Interviewer: The target is a MarR family transcriptional regulator from Microbacteriaceae, possibly just one domain of it.

Its sequence: MTDHDLRGTLGDLVTAGHRLTRLAAHEVGGTSSPAVWRTLSVLVTWPGGMRLGALAERSRVSQPTTTKIVRSLVAQGWIAQVTDPSDARATLLEITSAGRSALGDWRDRLATALVPRFADLPADDVAVLARAVEIVMLRVDGEPAPAPAGD

The starting 83-residue minibinder: SEEELFYFLADLADELYDVRDNPKEFRYVLVEALREARRRFGSAEAAIEAVRKGYDVLKEEVRKAFLRHLGEAIDEFLREVAR

Predicted complex (target, then binder):
Amino acid sequence: MTDHDLRGTLGDLVTAGHRLTRLAAHEVGGTSSPAVWRTLSVLVTWPGGMRLGALAERSRVSQPTTTKIVRSLVAQGWIAQVTDPSDARATLLEITSAGRSALGDWRDRLATALVPRFADLPADDVAVLARAVEIVMLRVDGEPAPAPAGD
Amino acid sequence: SEEELFYFLADLADELYDVRDNPKEFRYVLVEALREARRRFGSAEAAIEAVRKGYDVLKEEVRKAFLRHLGEAIDEFLREVAR
């Protein structure tokens, strides 16, 4: 039997992250959409912006769906369209300061929505979770992942 | 509304992509989507109709799994509704 310690734990962490994201997004509800926040999360990690096709390739939904999400986010002022300096016919998509702020606020709401499911944990268990997060973030070089993790 | 349906389906597609290689989780997500669609759109029939429209929002590599698992998810959902 392999040593379920490390490989199994890492596999379980990946699954747990996906399940937490789905759960938190459901609890937040309303017009806030994980597909929207994933779109912003991709743009946060790509300095200098990107073309719509490149964004759609990094998306988990079809390109027509990505286009419609982007149109909405531009209208909200969370994404800016700028002319590609290397090709005047092309447009780059960049997250705005308002978009980055909205993404941060959303991550906070996700965490808050999860609290009731964990509220009865003893302090020692909370400390174990915090230590696990610290270990993982150190190994993935600390860049903000697209939030939430299942991104 | 059409906007509500759009984001419901976009979110479903995003989630299904994430679990596209895990049949158990894929089916679980579909059943949960049917439950949520019933709450949002008012009936079991409306829920099924809404979730079927997810096919067009999916990336191509997810569509085969969607077709494979949707029937069983609908059957499970309808058994719950009948109780």

What is the site like?

Designer: It spans several helices and loops rich in arginine, which the binder meets mainly with its first helix. All structures and outcomes here are computed, not measured.

Interviewer: The first trial edits the binder's aspartate 11 to asparagine and lysine 59 to alanine. How does binding shift, if at all?

Designer: Downward, in the prediction, so the start remains the current lead. Asn11 loses hydrogen bonds to the target's Ser33 and Ala35. Ala59 cannot reach the backbone of target Ala56, Glu57 and Ser59 as lysine does. Either loss could be responsible.

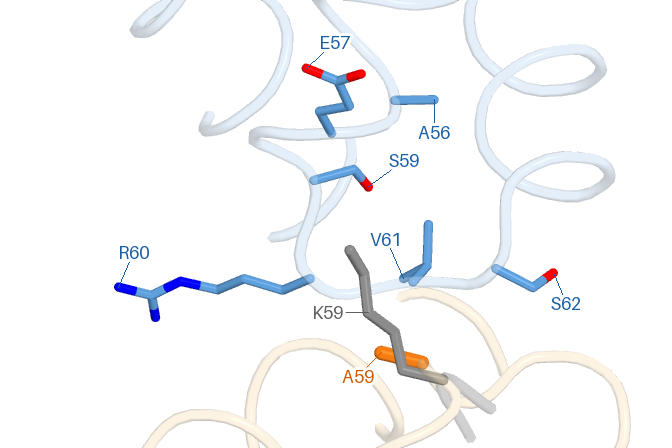
Lysine 59 to alanine near target Ala56, Glu57 and Ser59, with the old side chain gray, the new orange and the target blue. Dashes in these pictures mark polar contacts in a single prediction; the description keeps to bonds found in a majority of the models.

Interviewer: Would you expect valine 57 to phenylalanine to loosen the hold?

Designer: No, it is predicted to tighten it, and becomes the current lead. Both residues, in the third helix, contact target Thr65 and bond backbone to backbone with Ser62. Binder Ala13 now meets target Val61 and binder Asp56 bonds to Ser62, suggesting a closer fit.

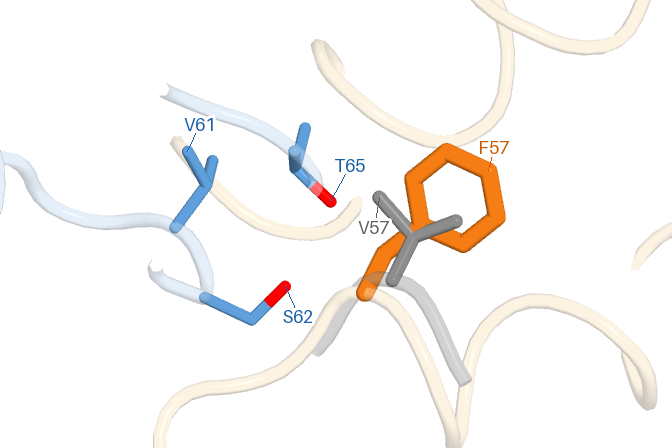
Valine 57 to phenylalanine near target Ser62 and Thr65.

Interviewer: Which direction does binding take with valine 29 to isoleucine and arginine 39 to lysine?

Designer: No real change is predicted. In the second helix, the longer Ile29 settles against target His18, to no evident benefit. Position 39 has no lasting contact either way.

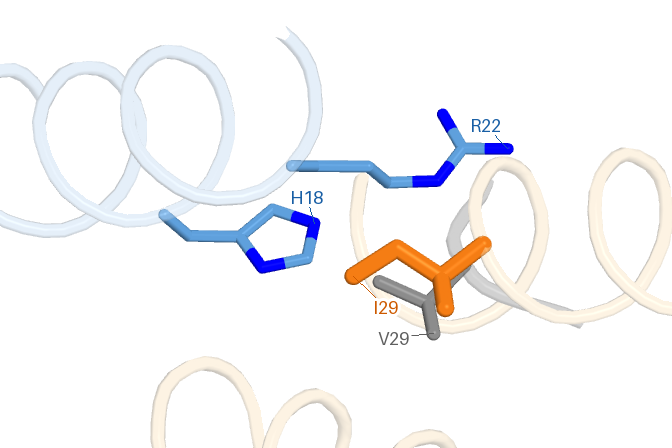
Valine 29 to isoleucine near target His18 and Arg22.

Interviewer: Does phenylalanine 6 to lysine, with glutamate 32 to alanine, outperform the current lead?

Designer: No, it underperforms badly in the model. The first-helix ring lies across target Thr65, Lys68 and Ile69. Lysine keeps only Lys68, a like charge, and adds a hydrogen bond to Ser72. Binder position 32 only grazes the target, so I suspect the lost ring.

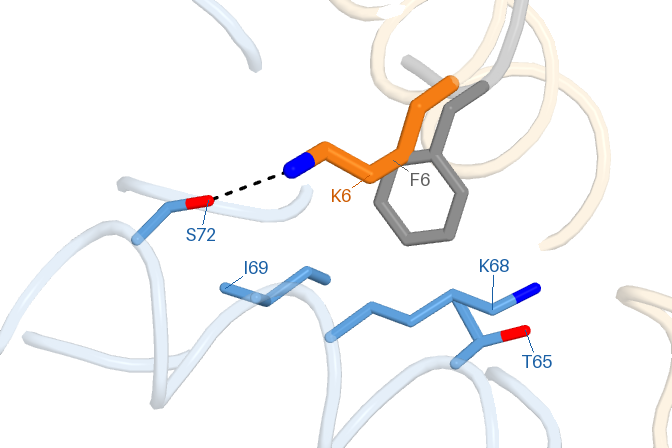
Phenylalanine 6 to lysine near target Thr65, Lys68 and Ile69.

Interviewer: Is phenylalanine 6 to glutamate, with glutamate 36 to lysine, an improvement?

Designer: No, a large predicted step backward. Glu6 forms a salt bridge with target Lys68 but abandons Thr65 and Ile69, while binder position 36 loses only a faint contact. Charge pairing apparently cannot replace nonpolar packing here.

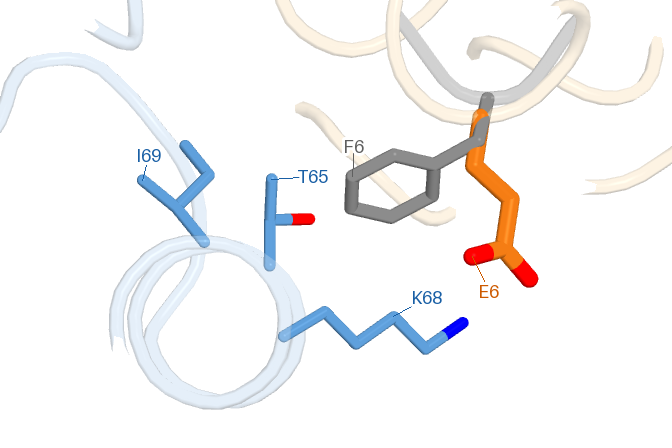
Phenylalanine 6 to glutamate near target Thr65, Lys68 and Ile69.

Interviewer: How does binding shift with alanine 10 to valine and glutamate 32 to aspartate?

Designer: Predicted binding falls. The shorter Asp32 loses a faint touch on target Arg22. Val10 reaches target Ile69, but binder Ala13 leaves target Val61, so the added bulk may displace the first helix.

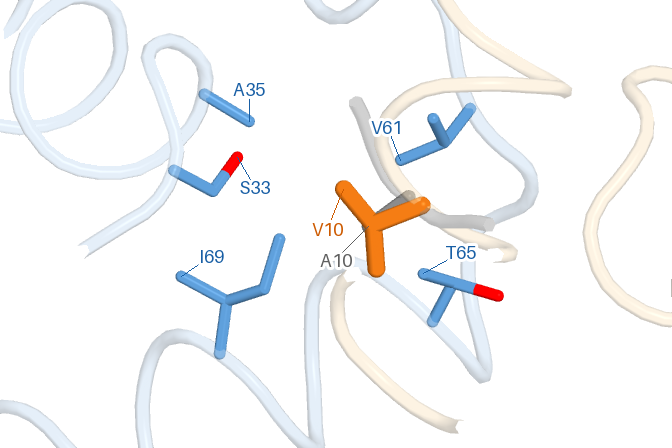
Alanine 10 to valine near target Val61 and Ile69.

Interviewer: Would phenylalanine 57 to asparagine loosen the hold?

Designer: No, the modelled hold is about the same, and Phe57 stays. Asparagine keeps the backbone bond to target Ser62 and hydrogen-bonds to Thr65, which may compensate for the ring's packing.

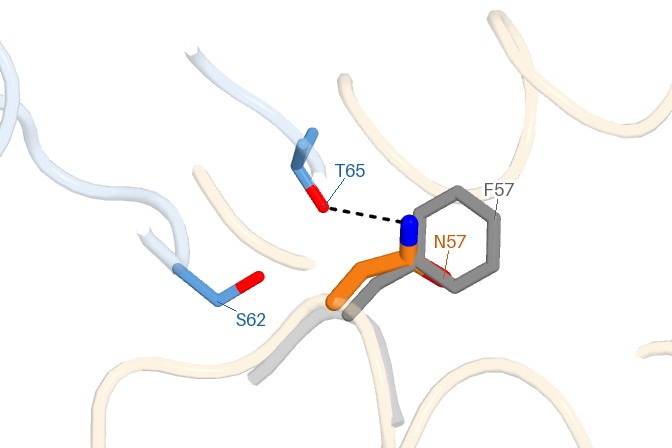
Phenylalanine 57 to asparagine near target Ser62 and Thr65.

Interviewer: And the direction for glutamate 15 to glutamine?

Designer: Essentially level, as computed. Glutamine gives up a hydrogen bond to target His18 and a salt bridge to Arg22, yet still rests against that arginine. The charge seems dispensable.

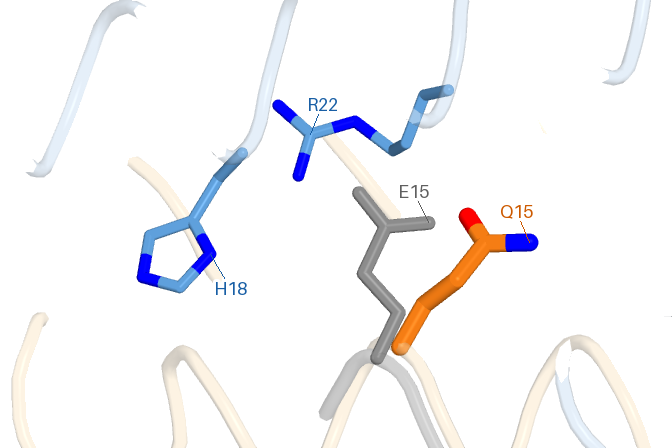
Glutamate 15 to glutamine near target His18 and Arg22.

Interviewer: Does glutamate 15 to histidine outperform the current lead?

Designer: No, they are predicted to perform alike. Histidine also leans on target Arg22 without the salt bridge, suggesting a tolerant position. Glu15 stays.

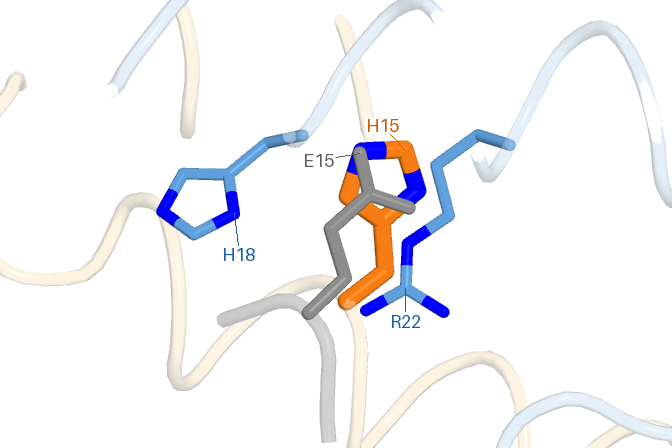
Glutamate 15 to histidine near target His18 and Arg22.

Interviewer: Is alanine 10 to leucine, with leucine 58 to valine, an improvement?

Designer: No, a big step backward in the prediction. Position 58 still only brushes target Ser62. Leu10 presses on target Ala35, Val61 and Ile69, while the binder's Phe6, Tyr7 and Asp11 each lose a contact. Like valine at 10, it may wedge the helix away.

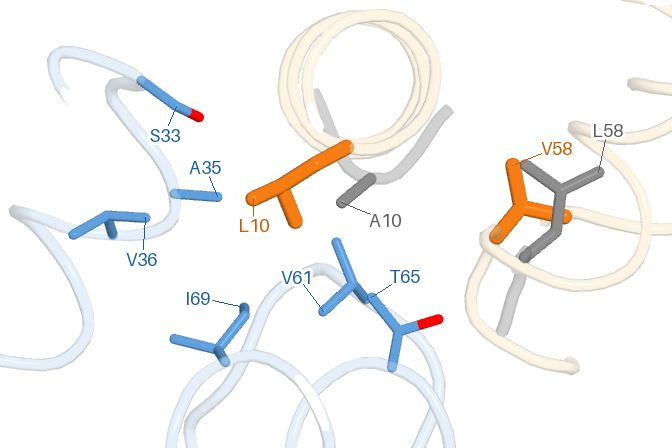
Alanine 10 to leucine, paired with leucine 58 to valine, with target Ala35, Val61 and Ile69.

Interviewer: Does binding shift with valine 29 to alanine and leucine 58 to methionine?

Designer: Not appreciably, in the model. Old and new residues alike only skim the target, position 29 near Arg22 and position 58 near Ser62, so little seems at stake.

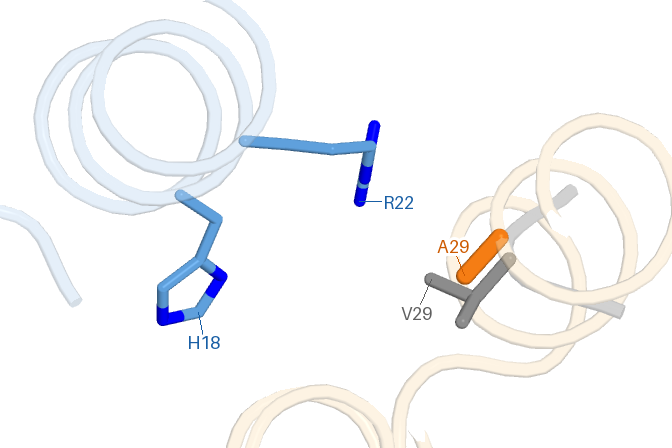
Valine 29 to alanine near target His18 and Arg22.

Interviewer: Would tyrosine 7 to glutamine, with leucine 58 to glutamate, loosen the hold?

Designer: Yes, the predicted hold is far looser, and the binder cannot be placed reliably. In the current lead, Tyr7 covers target Val36 and hydrogen-bonds to Ser72. Losing that is a plausible cause, but so is the new charge at binder position 58.

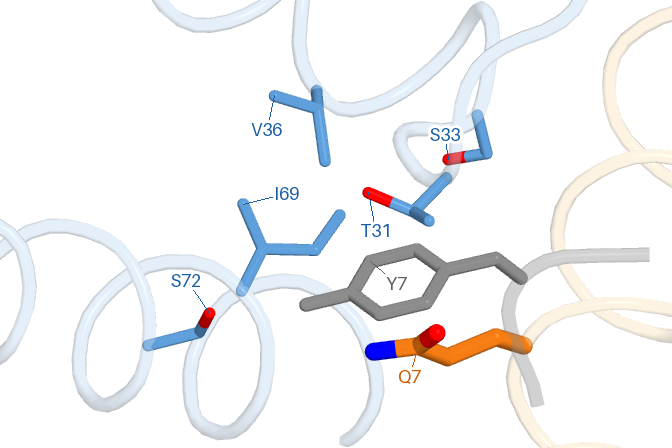
Tyrosine 7 to glutamine near target Val36 and Ser72.

Interviewer: Which direction for glutamate 15 to glutamine together with aspartate 18 to proline?

Designer: Upward: predicted binding improves, and both enter the current lead. In the loop after the first helix, Pro18 trades a hydrogen bond and a salt bridge for packing against target His18 and Arg60. Binder Glu32 now pairs with target Arg22. Gln15 alone was neutral, so proline probably drives the gain, perhaps by stiffening the loop.

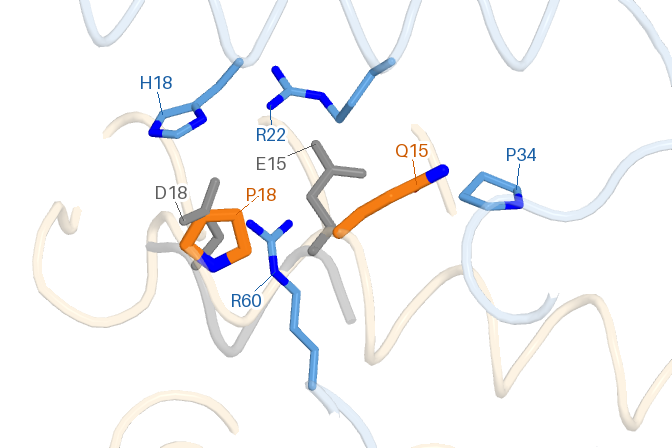
Aspartate 18 to proline and glutamate 15 to glutamine near target His18, Arg22 and Arg60.

Interviewer: Does phenylalanine 6 to histidine outperform the current lead?

Designer: No, it falls far short in the prediction. The smaller, polar ring keeps target Lys68 but loses Thr65 and Ile69, and binder Glu32's salt bridge disappears. As a lone edit, it supports the suspicion that position 6 needs a hydrophobic side chain.

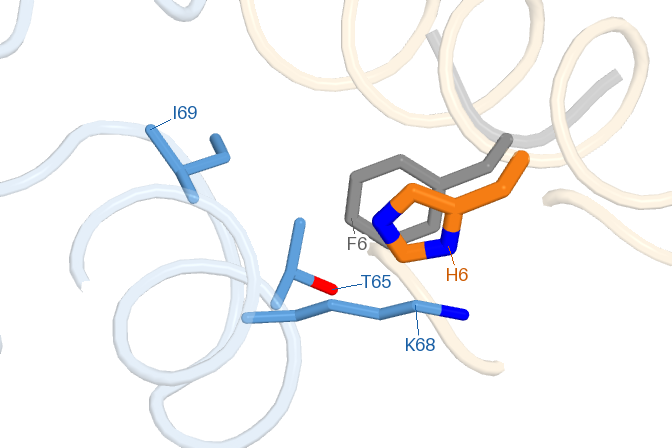
Phenylalanine 6 to histidine near target Thr65, Lys68 and Ile69.

Interviewer: Is leucine 58 to isoleucine an improvement?

Designer: No, they are modelled as roughly equal, and leucine stays. Both hardly reach target Ser62 from their loop.

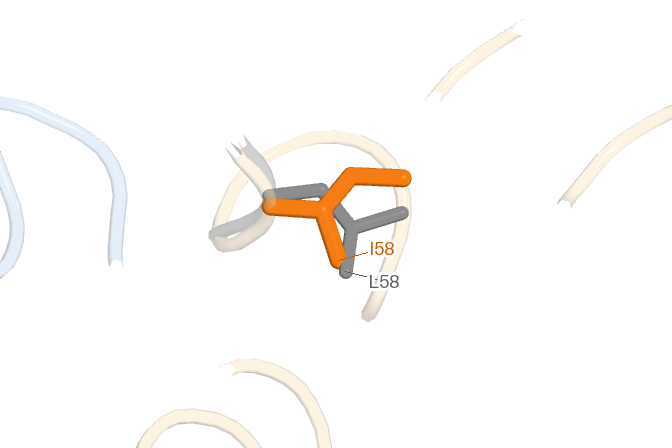
Leucine 58 to isoleucine, with no target residue close enough to draw.

Interviewer: How does binding shift with glutamate 25 to histidine and valine 29 to isoleucine?

Designer: The prediction shifts downward. His25 hydrogen-bonds to target Gly11 and Thr15 but forfeits salt bridges with Arg19 and Arg22. Ile29 loses the contact valine now has with that same Arg22. It was tolerated earlier, so the lost charge is the likelier cause.

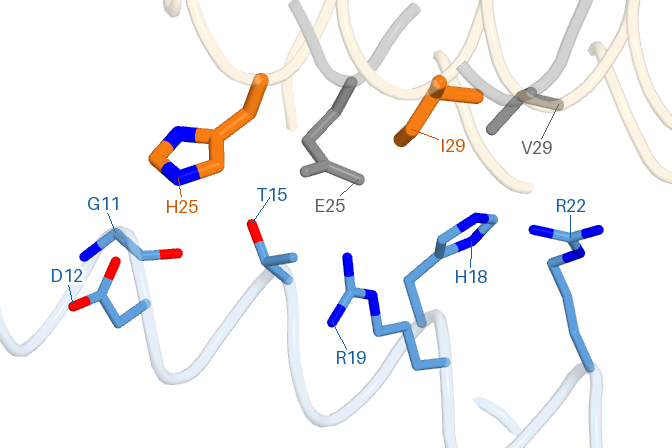
Glutamate 25 to histidine and valine 29 to isoleucine near target Thr15, Arg19 and Arg22.

Interviewer: Would proline 18 to valine loosen the hold?

Designer: Yes, it is expected to loosen. Valine meets the same target residues, His18 and Arg60, while binder Asp14 loses target Ala35 and gains a salt bridge to Arg60. The contacts give no clear answer, though proline's rigidity may matter.

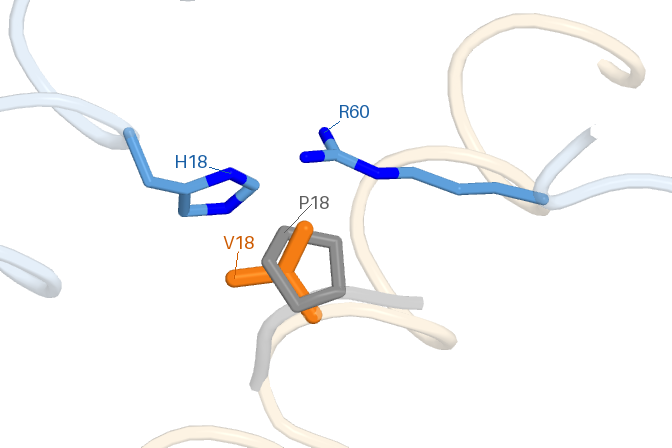
Proline 18 to valine near target His18 and Arg60.

Interviewer: And the direction for glutamine 15 to glutamate with phenylalanine 57 to alanine?

Designer: Downward: computed binding deteriorates. Glu15 regains its salt bridge to target Arg22 as binder Glu32 loses its own. Ala57 keeps the backbone bond but no longer reaches target Thr65. Since position 15 has been tolerant, I suspect the alanine.

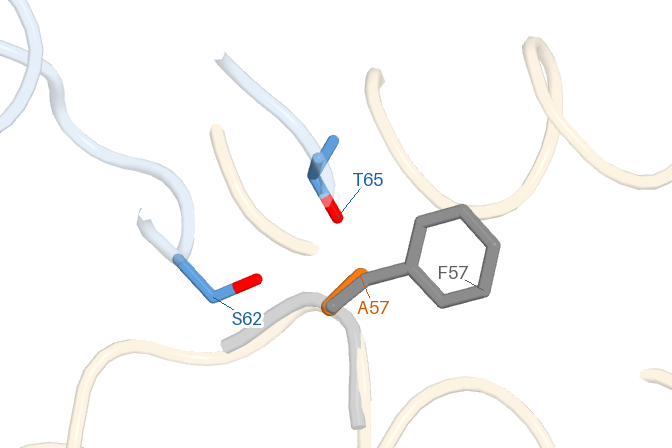
Phenylalanine 57 to alanine near target Ser62 and Thr65.

Interviewer: Does asparagine 22 to aspartate, with tyrosine 28 to leucine, outperform the current lead?

Designer: Yes, it is predicted to, and both are kept. Before and after, binder position 22 only grazes target Thr15, and position 28 target Arg19 and Arg22. Binder Lys24 even approaches the like-charged Arg19. Extra negative charge might suit this basic patch, but the contacts do not explain the gain.

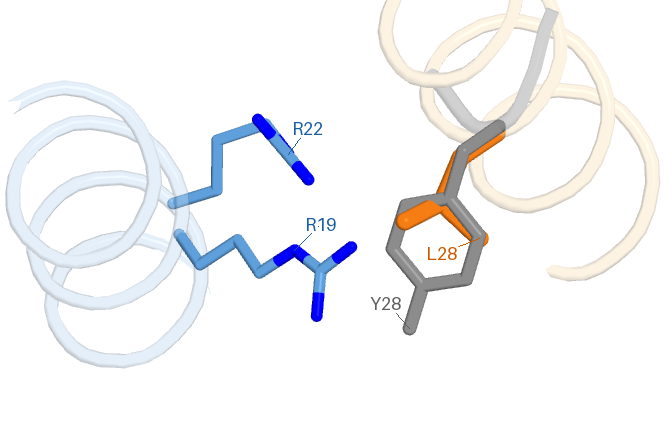
Tyrosine 28 to leucine near target Arg19 and Arg22.

Interviewer: Which design is best overall?

Designer: That last one, carrying Gln15, Pro18, Asp22, Leu28 and Phe57. It is predicted to bind far better than the start, with a confidently modelled interface.

Its sequence: SEEELFYFLADLADQLYPVRDDPKEFRLVLVEALREARRRFGSAEAAIEAVRKGYDFLKEEVRKAFLRHLGEAIDEFLREVAR

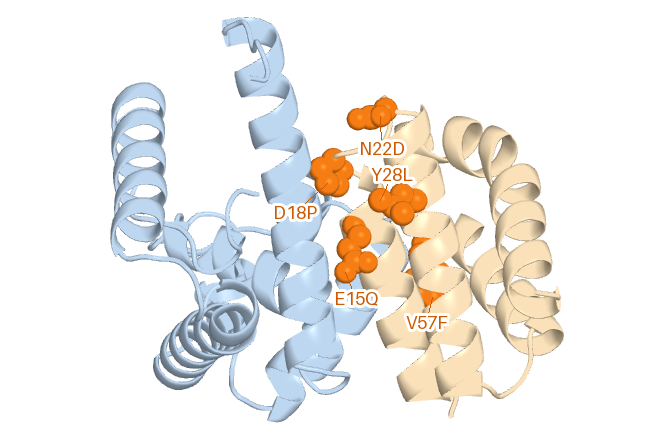
The final complex, with the target pale blue, the binder pale orange and side chains that differ from the start as orange spheres.

Interviewer: What does this target want from a binder?

Designer: The predictions favor a hydrophobic ring at binder position 6 over target Thr65, Lys68 and Ile69, and proline at binder position 18 against target His18 and Arg60. At binder position 57, phenylalanine or asparagine suits target Thr65.

Paired edits suggest, less firmly, keeping the binder's Tyr7 on target Val36 and Ser72, a small Ala10, the hydrogen bonds of Asp11 and Lys59, and an acidic Glu25 facing target Arg19 and Arg22. Binder Asp22 and Leu28 are favored as a pair, while positions 15 and 29 allow some variety, as does 58 among leucine, isoleucine and methionine.

The predictions argue against polar or charged residues at binder position 6, extra bulk at 10, and assuming that a new salt bridge will repay lost packing.